The target is a protein tyrosine phosphatase from Pseudomonadota, or possibly one domain of it.

Target sequence: MLERILIVCIGNICRSPSAQALMSEALSHDKRTVRIDSAGLAARVGLPMEPTARAVLLEHRHRPPTHRACQLERSMLQQADLVLVMERQHLDSIYRIAPEARGKTFLLGKWQDEAEIQDPFRRDRTAFEQAYRQIRTAVEAWTVRLSH

The site combines helices, strands and loops, and it faces a 93-residue minibinder.

Starting binder sequence: SPERIRAKAKAIIDIRFGTGEPPELAKRFEKNRNKAVDALIEFNREVLEASADGELSDEERERRLDEIRRKYDRAMAKYARKAEREKRKLRRQ

Predicted structure:
């Protein structure tokens, strides 16, 4: 039974907090309590969700919770039952921080043929919209497999 | 507890192979799935042992961890290929 999910990107302001918000929303009706956290490999500690990322979520009728970026630490990886990352190079970074997490770490895009989700930070609105659509599709596939 | 560790490892292996549980597939997969679960649990143990070994230099620890990772990746690739073959047999029913 997987109860703690950790979603990781670099800054913890665009991709991972968006995925956290969407997955928490999708699993909110599950009577089993699943805790969804997010963190950054090089987090912009203390910053809220990036404004464009948040705006895209609001326009798609989500209600993202308050978010403050936090730095990924080994203990978070140890406590997680499942770790989800955005890009293949993030898998290597996870292994260097907590080698014991290798076996429970997957790409968020696993169910879309291992697709990577590129960092939209400091890019145009179209990049943020593309990342959102990829995250939404990936989270939907994960929640189907995590729900029962 | 060992039962909880194994239950979580089973869930992770089912994710890795993209397997749900139709009962027929579960029976065909049980031996292969159990071997993959055992390999995952062994991997976690070996990593913890290498990480905690005070006799290893940083370079020796990195080499040992790389060896452990490669062994695990090869085992999972083998078991994943077996799982995919069994899924193809079901699609032909």
């Amino acid at each position: 039974m997987l109860e703690r999910i950790l979603i990781v990107c670099i800054g913890n302001i665009c991709r991972s907090p968006s995925a956290q918000a969407l997955m928490s929303e999708a699993l909110s009706h599950d009577k089993r309590t699943v805790r969804i956290d997010s963190a950054g490999l090089a987090a912009r500690v203390g910053l809220p969700m990036e404004p464009t990322a948040r705006a895209v979520l609001l326009e798609h009728r989500h209600r993202p919770p308050t978010h403050r970026a936090c730095q990924l630490e080994r203990s978070m990886l140890q406590q997680a039952d499942l770790v989800l990352v955005m890009e293949r190079q993030h898998l290597d970074s996870i292994y260097r921080i907590a080698p014991e997490a290798r076996g429970k770490t997957f790409l968020l895009g696993k169910w879309q043929d291992e697709a990577e989700i590129q960092d939209p930070f400091r890019r145009d609105r179209t990049a943020f919209e593309q990342a959102y659509r990829q995250i939404r599709t990936a989270v939907e596939a994960w929640t189907v497999r995590l729900s029962h | 507890s060992p039962e909880r560790i194994r239950a979580k490892a089973k869930a992770i292996i089912d994710i890795r192979f993209g397997t749900g549980e139709p009962p027929e597939l579960a029976k065909r997969f049980e031996k292969n799935r159990n071997k993959a679960v055992d390999a995952l649990i062994e991997f976690n143990r070996e990593v913890l042992e290498a990480s905690a070994d005070g006799e290893l230099s940083d370079e020796e620890r990195e080499r040992r961890l790389d060896e452990i990772r490669r062994k695990y990746d090869r085992a999972m690739a083998k078991y994943a290929r077996k799982a995919e073959r069994e899924k193809r047999k079901l699609r032909r029913q």

Initially, the binder's first helix lies against target L2, F106 and W111, while its second and third helices meet the target from around P99 to G103. All structures and binding outcomes here are computed rather than measured. Each step mutates the parent, the best binder so far.

## Step 1

Q: Is the I15V+L40Q variant predicted to bind more strongly?

A: No, it appears to bind more weakly. In the binder's first helix, I15 packs against target L82, F106, K110, W111 and W142, and the shorter valine no longer reaches L82. In the second helix, polar Q40 only grazes target G103, where leucine rested. Either loss could matter, and the parent stays.

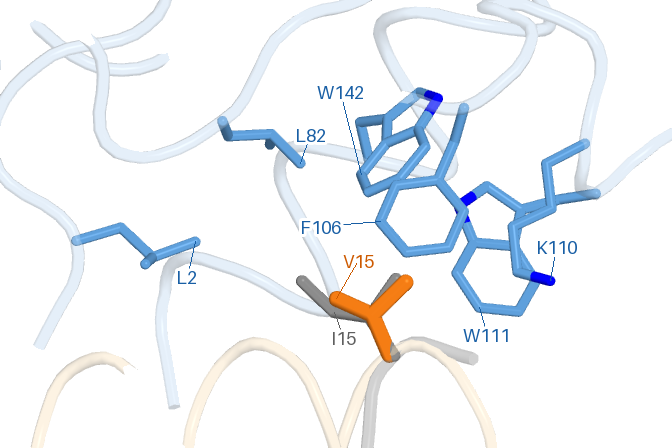
I15V beside target L82, F106, W111 and W142, with the old side chain gray, the new one orange and target residues blue. Throughout, dashed lines are the polar contacts of just the one model drawn; the text follows the consensus of the predictions, so the two can differ.

## Step 2

Q: Does I15A+F43R do anything to predicted binding?

A: Yes, it weakens it greatly, and no reliable complex emerges. Alanine probably leaves I15's largely aromatic pocket underfilled, while arginine puts a positive charge where second-helix F43 lay against target R102. Their effects cannot be separated, and both are dropped.

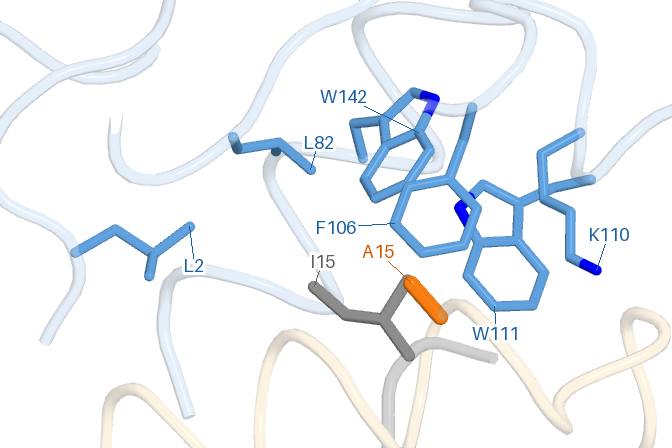
I15A with target L82, F106, W111 and W142.

## Step 3

Q: Is I15S+N44K predicted to strengthen or weaken binding?

A: It is predicted to weaken it sharply, leaving the binder's placement uncertain. Small, polar serine seems a poor substitute for isoleucine, whereas second-helix N44 only brushed target E100. Neither mutation is kept.

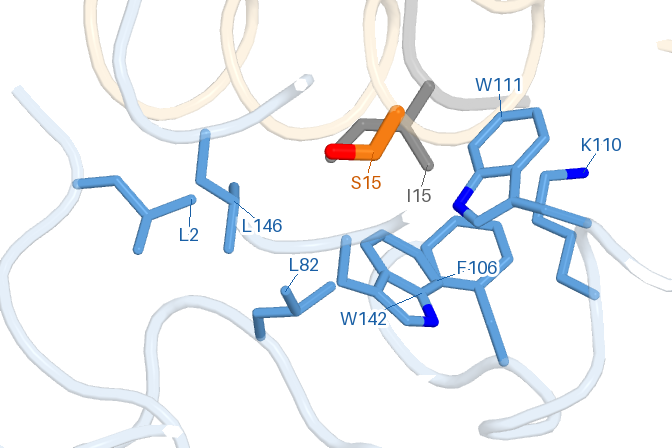
I15S with target F106, W111, W142 and L146.

## Step 4

Q: What is the best estimate for G18F+D73W: does it strengthen, weaken or preserve binding?

A: It weakens it, by this estimate. Third-helix W73 lies against target R102 but cannot form aspartate's salt bridge, a plausible cost. In the binder's loop, F18 finds no lasting partner, although neighboring T19 now meets target W111 and R145. The parent stays.

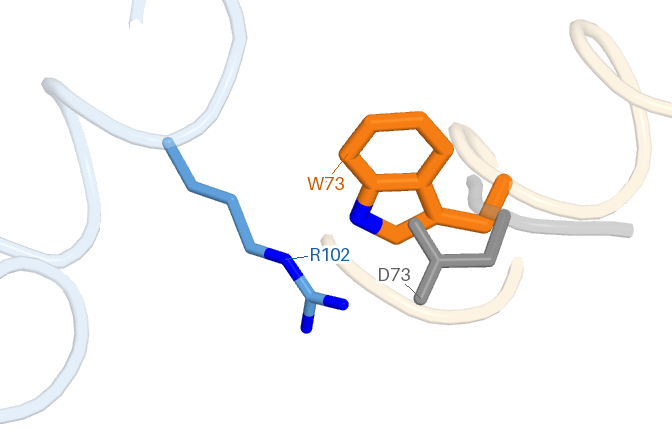
D73W with target R102.

## Step 5

Q: If we swap in I15S alone, is the binder expected to hold on any differently?

A: Yes, its predicted hold is far weaker, with no dependable binding arrangement. Serine alone is therefore enough to account for step 3, probably because it removes the nonpolar bulk between target F106, W111 and W142. I15 stays.

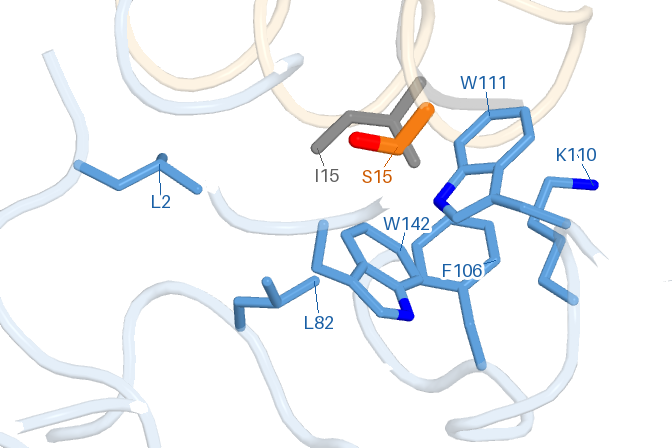
I15S with target L82, F106, W111 and W142.

## Step 6

Q: Is the R16K+L40V variant predicted to bind more strongly?

A: No, it appears to bind more weakly. First-helix K16 keeps arginine's charge and its packing on target F106, but loses the hydrogen bonds to target G103 and K110. The shorter V40 also falls away from G103. Either may contribute, and both are dropped.

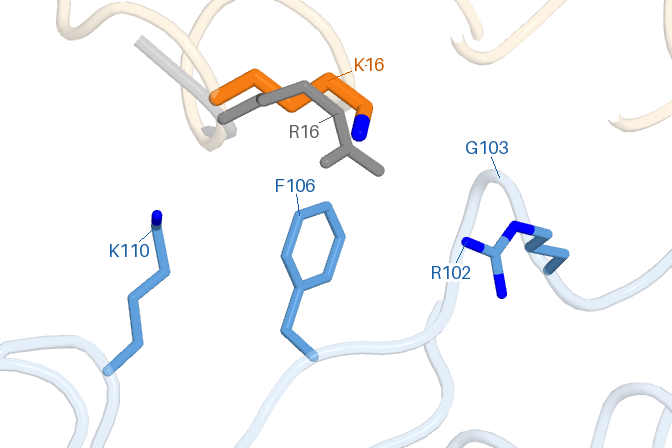
R16K with target G103, F106 and K110.

## Step 7

Q: Does E21Q+K27R do anything to predicted binding?

A: Yes, it strengthens it. Neither position 21, in the binder's loop, nor 27, in its second helix, has a steady target partner before or after, so contacts do not explain the gain. This variant becomes the parent.

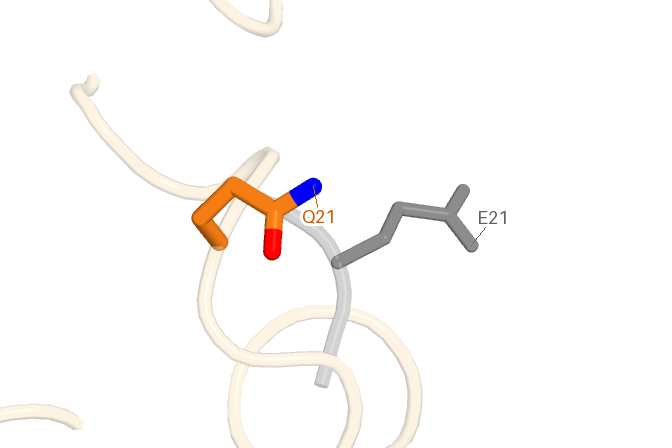
E21Q, with no target residue close enough to draw.

## Step 8

Q: Is G18D predicted to strengthen or weaken binding?

A: It is predicted to strengthen it. The parent's loop glycine makes no lasting contact, whereas aspartate rests against target W111 and forms a salt bridge with target R145. The charge pairing, which phenylalanine could not offer in step 4, is a likely reason. G18D is carried forward.

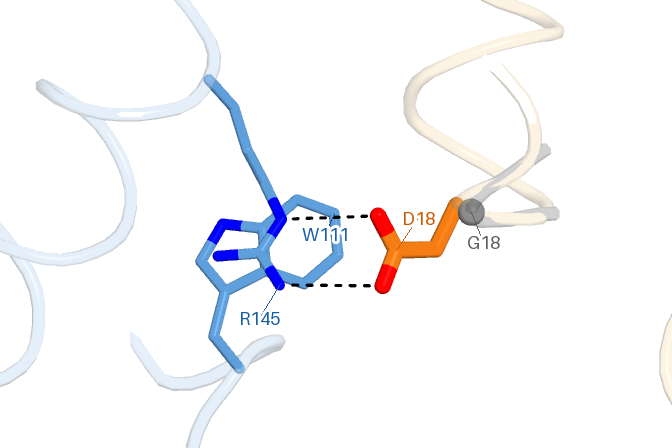
G18D with target W111 and R145.

## Step 9

Q: By the best estimate, does I12L+I15P strengthen, weaken or preserve binding?

A: It is estimated to weaken it severely, and no credible complex forms. First-helix I12 had packed against target L2, K104 and F106, beside I15's pocket. Leucine is a conservative replacement, while proline tends to disrupt helices and is the likelier cause. Both are dropped.

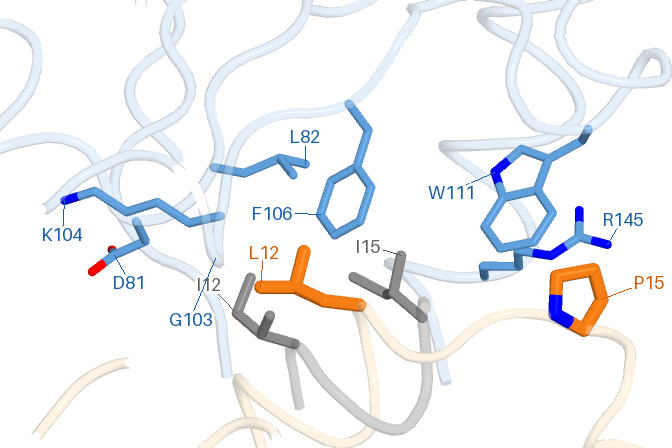
I12L+I15P with target L82, K104, F106 and W111.

## Step 10

Q: With R16M+S51A swapped in, is the binder expected to hold on any differently?

A: Not really; the prediction is much as before. M16 loses the hydrogen bond to target G103 but still packs on F106, and its backbone still bonds to K110. This suggests that neither the charge nor the G103 bond is essential. Second-helix position 51 stays marginal, grazing target R74 but no longer P99. The parent stays.

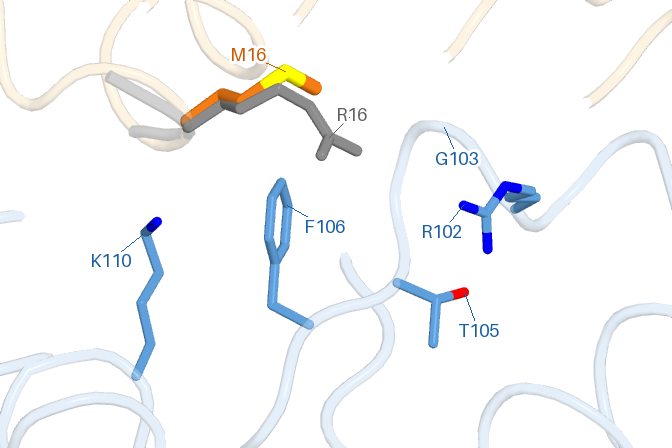
R16M with target G103, F106 and K110.

## Step 11

Q: Is the A11L variant predicted to bind more strongly?

A: No, it appears comparable. The larger first-helix side chain keeps alanine's contact with target L2 and also reaches M1. Extra packing at the target's possibly mobile N-terminus seems to add little, and A11 stays.

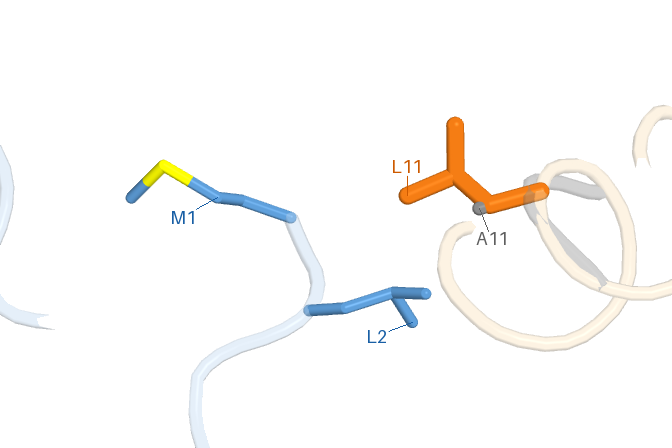
A11L with target M1 and L2.

## Step 12

Q: Does V47T+Y72F do anything to predicted binding?

A: Yes, it strengthens it. Second-helix T47 adds a hydroxyl and sits against target P99 and E100, as valine did. Third-helix F72 sheds a hydroxyl and stays on target G103. Elsewhere, binder K8 gains a salt bridge to target E3 and binder I12 reaches target L82, while contacts with target Y95 disappear. The binder may settle differently, but neither mutation can be credited alone. Both enter the parent.

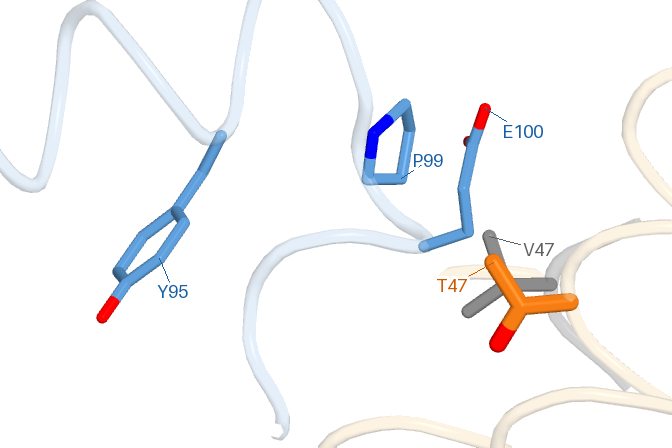
V47T with target Y95, P99 and E100.

## Step 13

Q: Is I12V+L40I predicted to strengthen or weaken binding?

A: Neither; predicted binding stays about the same. V12 keeps target F106 but loses L2, L82 and K104, and I40 only skims target G103. New packing of binder I15 on target L82 and binder F72 on target R102 may compensate. The parent stays.

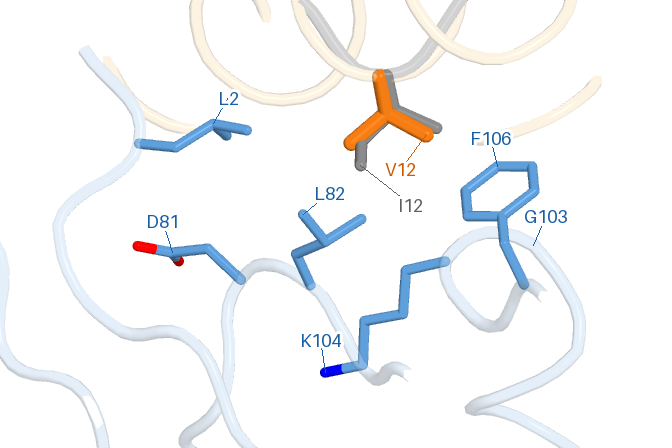
I12V with target L2, L82, K104 and F106.

## Step 14

Q: What is the best estimate of how I12L+D18G affects binding?

A: It preserves it, by this estimate. L12 keeps target L2 and K104 but loses L82 and F106, and G18 gives up the salt bridge to target R145. Meanwhile, binder R16 shifts its hydrogen bond from target G103 to R102, which binder F72 now also meets. D18 thus seems dispensable in this setting, and leucine's tolerance points further to proline in step 9. The parent is retained.

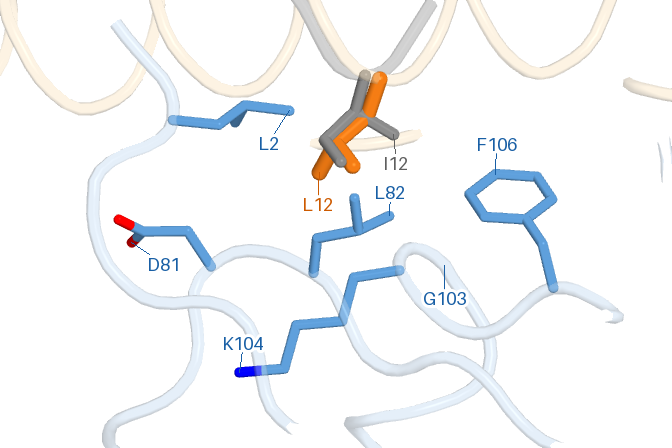
I12L with target L2, L82, K104 and F106.

## Step 15

Q: If we swap in F43H, is the binder expected to hold on any differently?

A: Not really; its predicted hold is about the same. Histidine loses phenylalanine's contact with target E100 but still lies against R102, so a smaller, more polar ring seems sufficient. F43 stays.

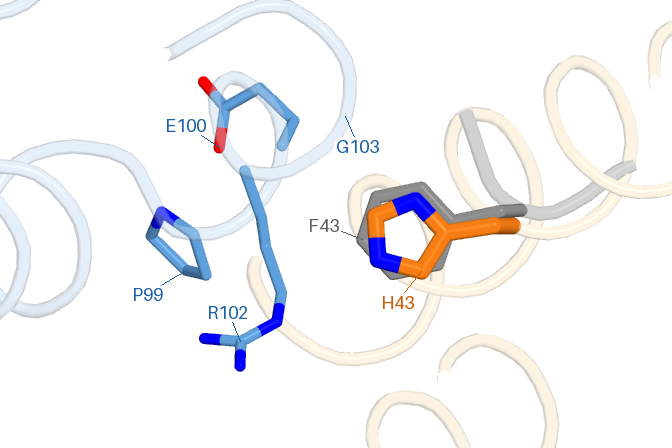
F43H with target E100 and R102.

## Step 16

Q: Is the I15K variant predicted to bind more strongly?

A: No, it appears to bind far more weakly, without a trustworthy bound position. Lysine probably forces a charge into the nonpolar pocket that isoleucine fills, close to positively charged target K110. I15 stays.

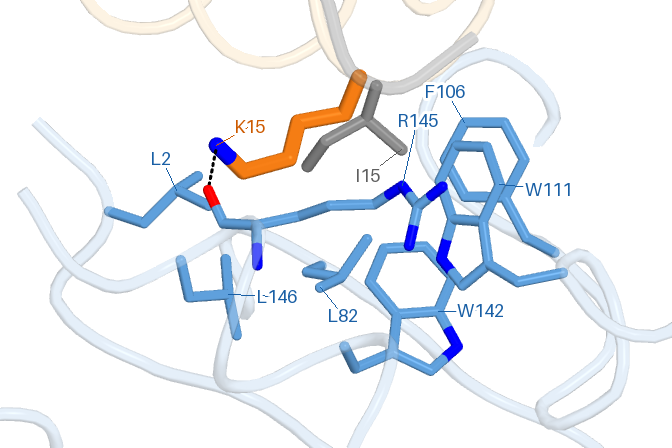
I15K with target F106, W111, W142 and R145.

## The resulting binder

The best design is the step 12 variant, carrying G18D+E21Q+K27R+V47T+Y72F. It is predicted to bind far better than the start, with a confidently modeled interface.

Final binder sequence: SPERIRAKAKAIIDIRFDTGQPPELARRFEKNRNKAVDALIEFNRETLEASADGELSDEERERRLDEIRRKFDRAMAKYARKAEREKRKLRRQ

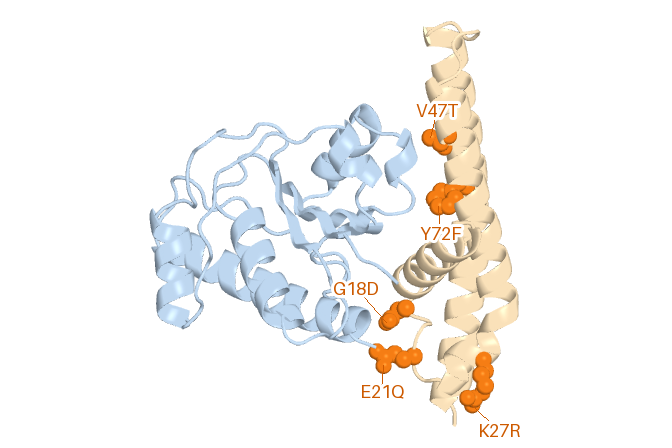
The final complex, with the target pale blue, the binder pale orange and side chains that differ from the start as orange spheres.

## What this target wants

The predictions favor isoleucine at binder position 15, against target F106, W111 and W142. Serine or lysine there is very costly on its own, and the paired variants containing alanine, proline or valine also fall behind. Nearby, position 12 tolerates the other branched nonpolar residues tried, position 16 accepts arginine or methionine, and enlarging position 11 brings no gain.

Around this core, the models pair binder K8 with target E3 and D81, D18 with target R145, and D73 with target R102. D18 helps when introduced, though it is not always required. Along target P99 to G103, the predictions favor leucine or isoleucine at binder position 40, a ring at 43, and T47 together with F72. Q21 with R27 is also favored, without a direct contact to explain it.

Above all, the predictions argue against shrinking, charging or kinking position 15. Lysine at 16, valine or glutamine at 40, arginine at 43, and the F18 and W73 pair also warrant caution, although each is tested only alongside another mutation.